Designing a minibinder against Escallonia carbonic anhydrase

How can a small protein cover a surface that mixes exposed backbone, greasy side chains and charges of both signs? This site on Escallonia carbonic anhydrase poses that problem: any polar group taken out of water needs a new partner, and any nonpolar group needs a shape to fit against. Every structure and outcome here is computed, and no binding has been measured.

Target: MHFLLLFCILGKFYSKYPDYYRELAERQSPKFLVVACSDSRVCPSNILNFRPGEAFMTRNIANMVPRFDQVRHTESGAVIEYAVTALEVEIIMVIGHSRCGGIQALMTQPDDGTTTLIVPALASKQLLDTEAHWESVNNSLVNLLTYPYVQHGVANKKLHLMGGYYDFTVGSFQLWGFNLGMKDLLHL

Starting binder: MAERLKRVLAKYAGVTVLGPEETPNGAMFLIIIDLEEVAEAYPDITPQDVIREVVEEVLEVLRQ

Predicted complex (target, then binder):
């Protein structure tokens, strides 16, 4: 029985982080909302080295954000509203990744007029894999701007939207954003 | 923005800043992080630590 060793380990752990975990028990104040794919090979906390409390997260197939719908309340819409209005996150990051099964399924489906996620018919599937995932991220970023509280936060420079792309096949991470002027926002 | 990001991120090996590029959604900046090059340049930290530092630097620039 190693009671003394266990007691020492717990004491050292608690003394290292007592205020951090105590504060988390009281409230959360994440700087980030992350929208990422449910793919088991992608872990946003590992990619961006998040500790507990640093990021609010939602995950779904193909990291999708629907357009704002005042009538039909979505799970994604509720997460976005809470993150922006209640938690006051500073950044929303939509993270795509290589070899996403959901994007691959969309690329092989007949066009039924659903979204702009369908890749233009000018390149082979192999050449479009990164572009299709990048287009999916960008479609979600554009759809985020249809949410009134997101548009307000961006216009006031209190909220920033970013795309990310994690390519685990070659070992890279891409990060991008858009410089939107007041004129650009008025035309949305 | 892209030019300021190029200056701020110039200290990172394996990090490339591109832009501005005109798009229908406005002028875009793009940052590419090569995780192998980062791992070689910074063996004492993880590539994810560098990704996180880059994201924090970008956010600081955007706050201006």
């Amino acid at each position: 029985m190693h009671f003394l060793l266990l007691f020492c380990i717990l004491g050292k752990f608690y003394s290292k982080y007592p205020d951090y975990y105590r504060e988390l028990a009281e409230r959360q104040s994440p700087k980030f909302l992350v929208v990422a794919c449910s793919d088991s090979r992608v872990c946003p906390s590992n990619i961006l080295n998040f500790r507990p409390g640093e990021a609010f997260m939602t995950r779904n197939i193909a990291n999708m954000v629907p357009r704002f719908d005042q009538v039909r309340h979505t799970e994604s819409g509720a997460v976005i509203e809470y993150a922006v209005t209640a938690l006051e996150v500073e950044i929303i990051m939509v993270i795509g990744h290589s070899r996403c099964g959901g994007i691959q399924a969309l690329m092989t489906q007949p066009d039924d007029g659903t979204t702009t996620l369908i890749v233009p018919a000018l390149a082979s599937k192999q050449l479009l894999d990164t572009e299709a995932h990048w287009e999916s991220v960008n479609n979600s970023l554009v759809n985020l701007l249809t949410y009134p509280y997101v548009q307000h936060g961006v216009a006031n420079k209190k909220l920033h939207l970013m795309g990310g792309y994690y390519d685990f096949t070659v070992g890279s991470f891409q990060l991008w954003g858009f410089n939107l002027g007041m004129k650009d926002l008025l035309h949305l | 923005m892209a030019e300021r990001l190029k200056r701020v991120l110039a200290k990172y090996a394996g990090v490339t800043v591109l832009g501005p590029e005109e798009t229908p959604n406005g002028a875009m900046f793009l940052i590419i992080i090569d995780l192998e090059e980062v791992a070689e340049a910074y063996p004492d930290i993880t590539p994810q630590d560098v990704i996180r530092e880059v994201v924090e630097e970008v956010l600081e620039v955007l706050r201006q």

In the starting model, the 64-residue binder pairs its second strand with the target strand running from Gly171 to Gly177 and lays its third helix alongside. Each round mutates the running best binder and is compared with it.

1. What follows from changing loop asparagine 25 to phenylalanine and second-helix leucine 35 to threonine? Prediction: The pair is computed to be neutral and is set aside. Phe25 keeps the contact with target Phe178 and adds Val142 and Leu188. Thr35 gains a hydrogen bond to the backbone of target Gly171 but leaves Ser172. Gains and losses may cancel.

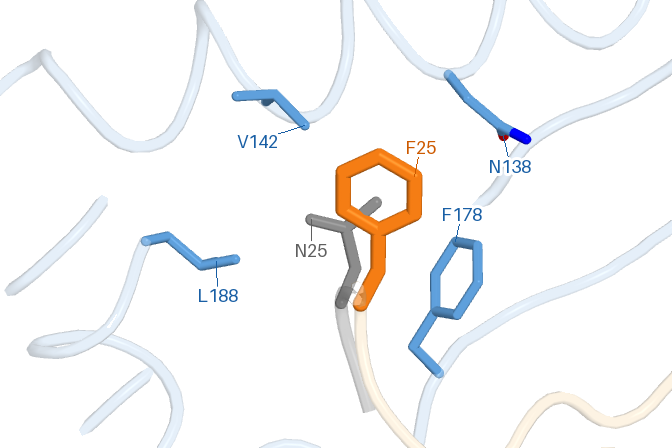
Asparagine 25 to phenylalanine, with the old side chain gray, the new one orange, and target residues including Val142, Phe178 and Leu188 blue. In every panel, a dashed line is a polar contact in that particular model; some don't hold up in repeat predictions, and the text doesn't count them.

2. What about loop threonine 23 to isoleucine, with third-helix leucine 62 to tyrosine? Prediction: This is computed to be favorable and becomes the running best. Ile23 rests on target Phe178, as threonine did. Tyr62 stays against target His160 and adds a hydrogen bond to the Phe178 backbone, which leucine's side chain cannot make. Binder Leu59 also reaches target Glu90 and Ile91. Neither mutation can be credited alone.

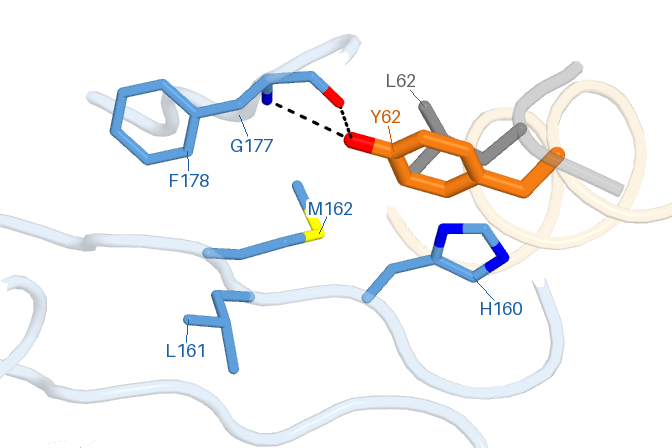
Leucine 62 to tyrosine, near target His160, Met162 and Phe178.

3. Suppose loop methionine 28 goes to proline and third-helix valine 61 to leucine? Prediction: The combination is computed to be favorable, and both mutations carry forward. Position 28 trades target Trp176 and Phe178 for Gly177 and Asn179, while binder Ala27 settles against target Trp176 and Met182. Proline may stiffen the loop leading into the strand. Position 61 has no lasting target contact before or after, so any contribution is probably indirect.

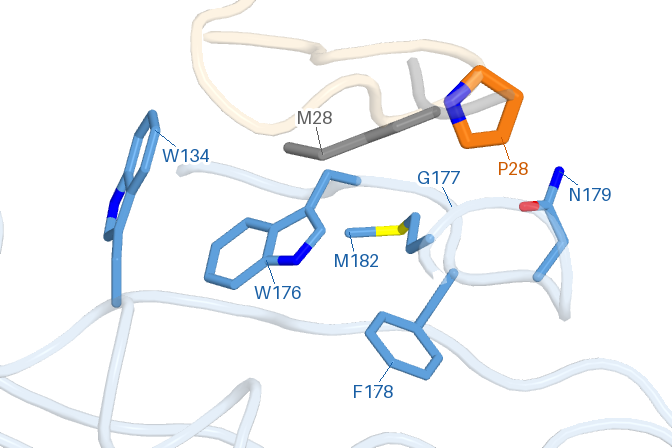
Methionine 28 to proline, beside the target stretch from Trp176 to Asn179.

4. How does the third helix take arginine 52 to histidine and leucine 59 to methionine? Prediction: The computed effect is neutral, and the running best stands. His52 replaces arginine's salt bridge to target Glu54 with a hydrogen bond and still touches target Leu48 and Phe50. Met59 retains target Lys31, Phe32 and Ile91 but loses Glu90. Both seem to preserve enough of the original chemistry.

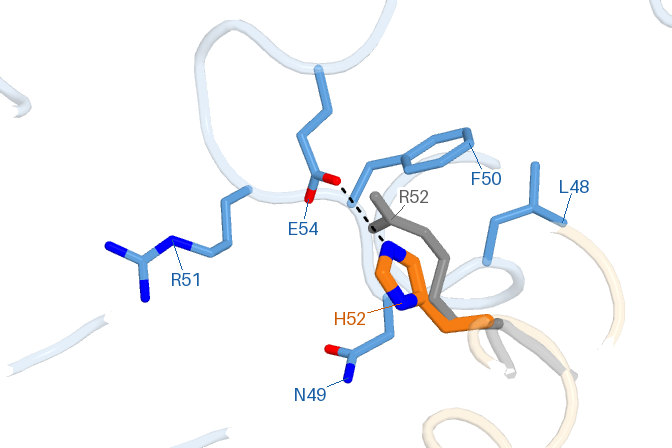
Arginine 52 to histidine, near target Leu48, Phe50 and Glu54.

5. What if loop proline 24 becomes glycine and third-helix tyrosine 62 returns to leucine? Prediction: This too is computed to be neutral and is not kept. Neither residue at position 24 holds a steady target contact. Leu62 keeps target His160 while giving up Ile91 and Met162, which suggests that tyrosine's extra reach is dispensable here.

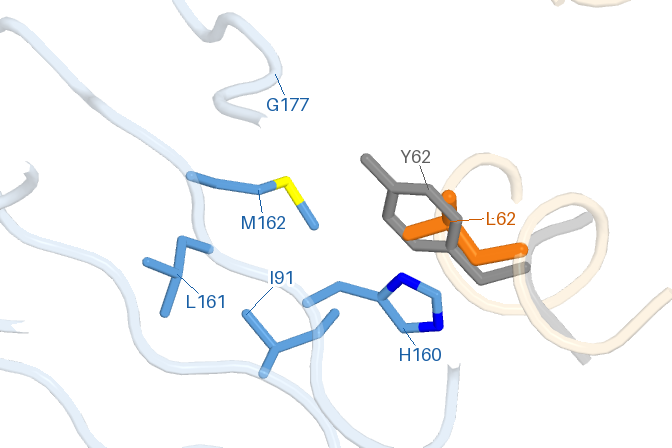
Tyrosine 62 to leucine, near target Ile91, His160 and Met162.

6. What comes of arginine 52 to glutamate and leucine 59 to tryptophan, both in the third helix? Prediction: The pair is computed to be unfavorable and is dropped. The binder shifts position. Glu52 pairs with target Lys31 instead of Glu54, while Trp59 leaves target Lys31, Phe32 and Ile91 for Lys157, Lys158 and His160, hydrogen bonding to Glu90. Binder strand contacts with target Met162 and Leu175 disappear. Reversed charge, added bulk or both could be responsible.

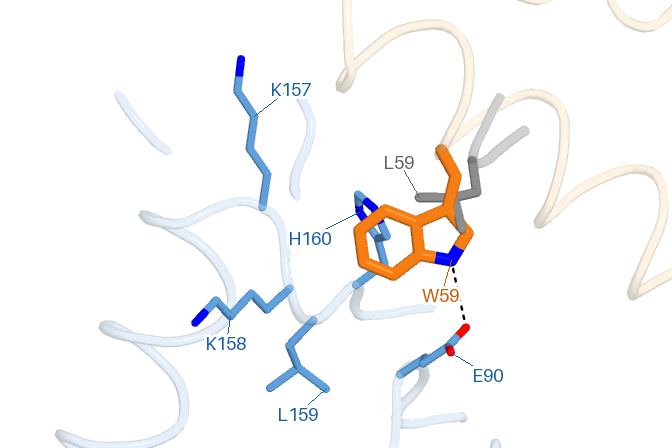
Leucine 59 to tryptophan, with the old binder laid onto the new pose, near target Glu90, Lys157, Lys158 and His160.

7. How does the loop respond to asparagine 25 to glycine and proline 28 to aspartate? Prediction: The result is computed to be neutral, leaving the running best unchanged. Position 25 only grazes the target either way. Asp28 preserves proline's contacts with target Gly177 and Asn179 and hydrogen bonds to both, reaching Gly177 through a backbone that now has an amide hydrogen. Those bonds may offset lost rigidity.

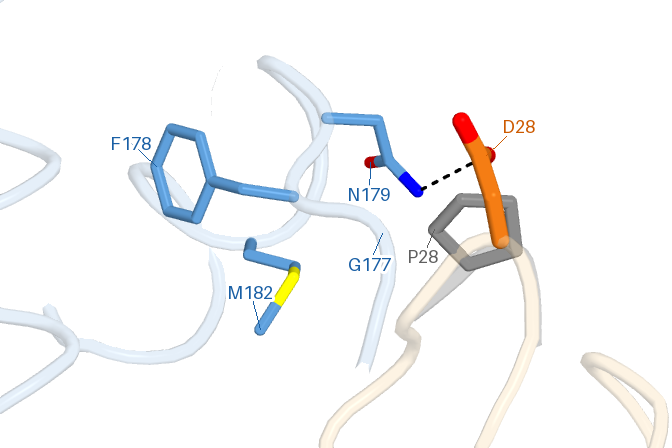
Proline 28 to aspartate, beside target Gly177 and Asn179.

8. Within the second strand, what do leucine 30 to glutamate and isoleucine 33 to serine do? Prediction: They are computed to be strongly unfavorable and are discarded. Leu30 had lain against target Trp134 and Trp176, and Ile33 against target Phe173, with a backbone hydrogen bond. The mutant cannot be placed reliably, so there are no new contacts to interpret. A charge beside the tryptophans or the loss of a strand-favoring isoleucine might be the cause.

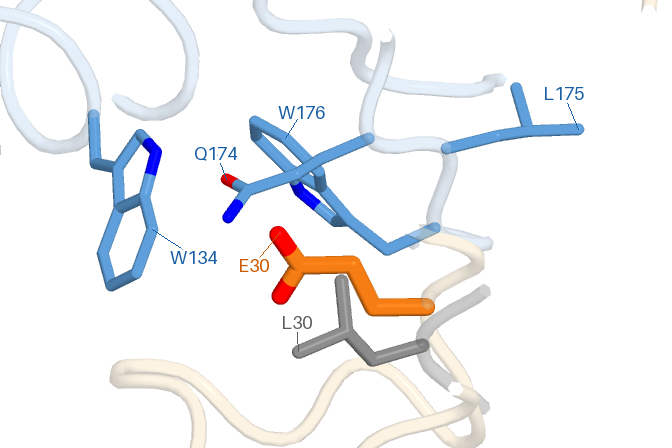
Leucine 30 to glutamate, with target Trp134, Gln174 and Trp176.

9. And loop alanine 27 to serine, with strand leucine 30 to asparagine? Prediction: These are computed to be neutral and are not adopted. Ser27 stays on target Trp176 and Met182 and adds a hydrogen bond to the Gly177 backbone. Asn30 exchanges the target tryptophans for a hydrogen bond to Gln174. Position 30 apparently can be polar, at least when uncharged and given a partner.

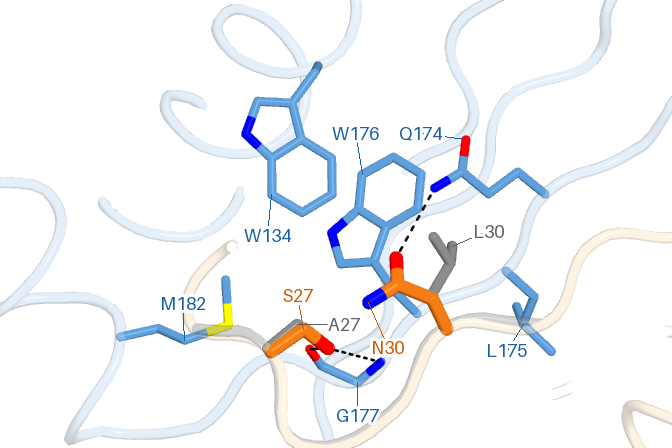
Alanine 27 to serine and leucine 30 to asparagine, near target Gln174, Trp176, Gly177 and Met182.

10. What happens with strand phenylalanine 29 to leucine and third-helix isoleucine 51 to leucine? Prediction: The change is computed to be strongly unfavorable and is rejected. Phe29 had covered target Met162, Trp176 and Gly177 and made a backbone hydrogen bond to Gly177. Leu29 merely brushes Trp176 and Gly177, and the neighboring binder loop loses contacts too. Leu51 keeps target Phe173 and adds Ile47 and Leu48, so the missing ring is the likelier cause.

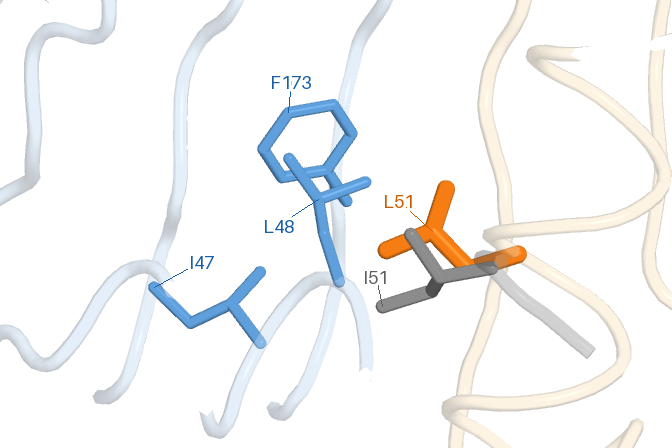
Isoleucine 51 to leucine, near target Ile47, Leu48 and Phe173.

11. How do strand leucine 30 to histidine and third-helix isoleucine 51 to valine fare? Prediction: Their computed effect is neutral, so the running best remains. His30 loses target Trp134, keeps Trp176 and hydrogen bonds to Gln174, much as asparagine did. Val51 still meets target Phe173 and adds Leu48, suggesting that a smaller nonpolar side chain suffices.

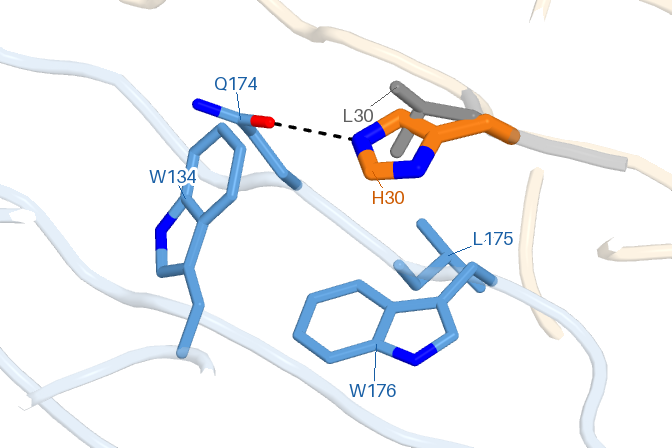
Leucine 30 to histidine, near target Trp134, Gln174 and Trp176.

12. What about second-helix glutamate 36 to isoleucine, with third-helix arginine 52 to glutamate? Prediction: This is computed to be unfavorable and is not retained. Position 36 only skims the target near Gly171 in either form. Glu52 hydrogen bonds to target Asn49 but loses the Glu54 salt bridge and the contacts with Leu48 and Phe50. Together with round 6, this suggests that an acid sits poorly near target Glu54, though it is never tried alone.

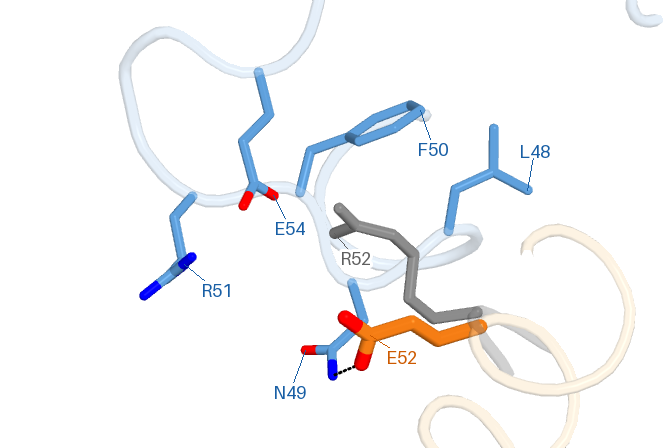
Arginine 52 to glutamate, near target Asn49, Phe50 and Glu54.

13. Suppose loop asparagine 25 becomes tyrosine and strand isoleucine 31 becomes threonine? Prediction: The pair is computed to be unfavorable, and the running best stays. Tyr25 turns a glancing contact into packing against target Trp134 and Leu186, plus a hydrogen bond to Glu135. Thr31 keeps its backbone bond to target Leu175 but loses the packing there. Since position 25 tolerates phenylalanine and glycine in earlier pairs, the more polar residue at 31 is the likelier liability.

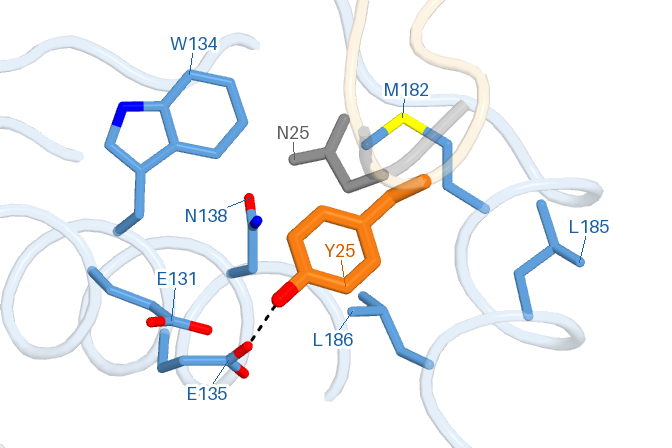
Asparagine 25 to tyrosine, near target Trp134, Glu135 and Leu186.

14. What follows from strand isoleucine 32 to threonine and second-helix leucine 35 to phenylalanine? Prediction: These are computed to be favorable and form the new running best. Thr32 stays against target Gln174 and adds a hydrogen bond, matching polar with polar. Phe35 retains target Gly171 and Ser172 and extends to the rings of Tyr166 and Phe173. The binder loop also picks up target Lys183 and Leu188. Either mutation, or both, may supply the gain.

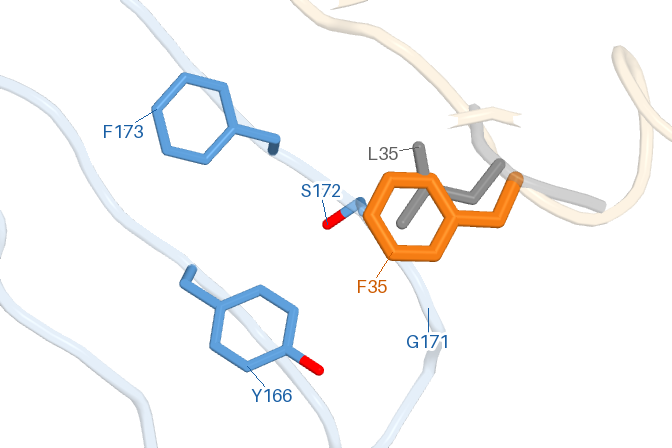
Leucine 35 to phenylalanine, near target Tyr166, Gly171, Ser172 and Phe173.

15. What if strand phenylalanine 29 goes to methionine and second-helix phenylalanine 35 back to leucine? Prediction: The outcome is computed to be strongly unfavorable, and neither mutation is kept. Met29 holds the backbone bond to target Gly177 but loses Met162 and Leu175. Leu35 gives up target Tyr166 and Phe173, and the binder loop loses contacts with target Lys183, Asp184 and Leu188. Earlier designs manage with Leu35, so this and round 10 point toward position 29, without isolating it.

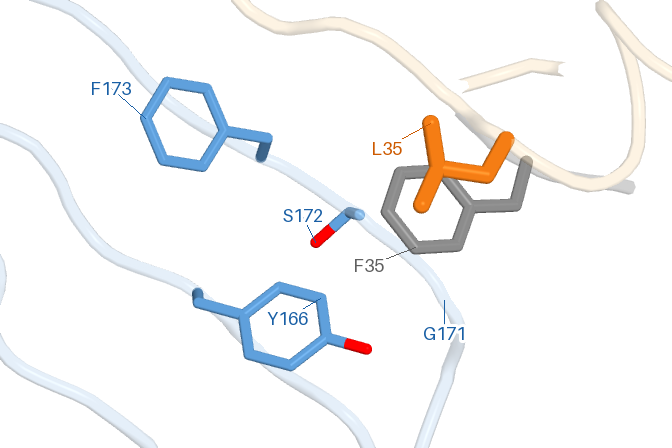
Phenylalanine 35 to leucine, near target Tyr166 and Phe173.

The best design overall comes from round 14 and carries Ile23, Pro28, Thr32, Phe35, Leu61 and Tyr62. It is computed to be far more favorable than the start, with a confidently predicted interface.

Final binder: MAERLKRVLAKYAGVTVLGPEEIPNGAPFLITIDFEEVAEAYPDITPQDVIREVVEEVLELYRQ

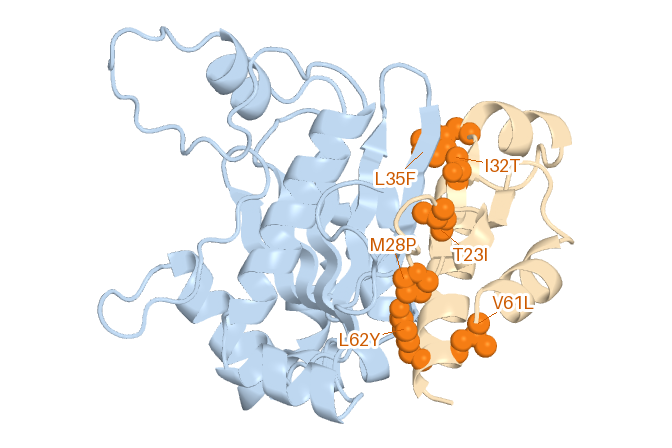
The final complex, with the target pale blue, the binder pale orange and side chains that differ from the start as orange spheres.

The predictions favor a binder whose positions 29, 31, 33 and 35 make backbone hydrogen bonds to target Gly177, Leu175, Phe173 and Gly171. Along this stretch they favor phenylalanine at 29 over target Met162, isoleucines at 31 and 33, and threonine at 32 facing target Gln174 together with phenylalanine at 35 beside target Tyr166 and Phe173. In the third helix, they favor nonpolar residues at 51, 55, 58 and 59, with arginine or histidine at 52 near target Glu54. Binder positions 25, 28, 30 and 62 appear more forgiving.

The mutations to avoid are inferred from pairs only. The predictions count most heavily against replacing the ring at 29 and against combining glutamate at 30 with serine at 33. They also disfavor an acid at 52, and cast doubt on tryptophan at 59 and threonine at 31.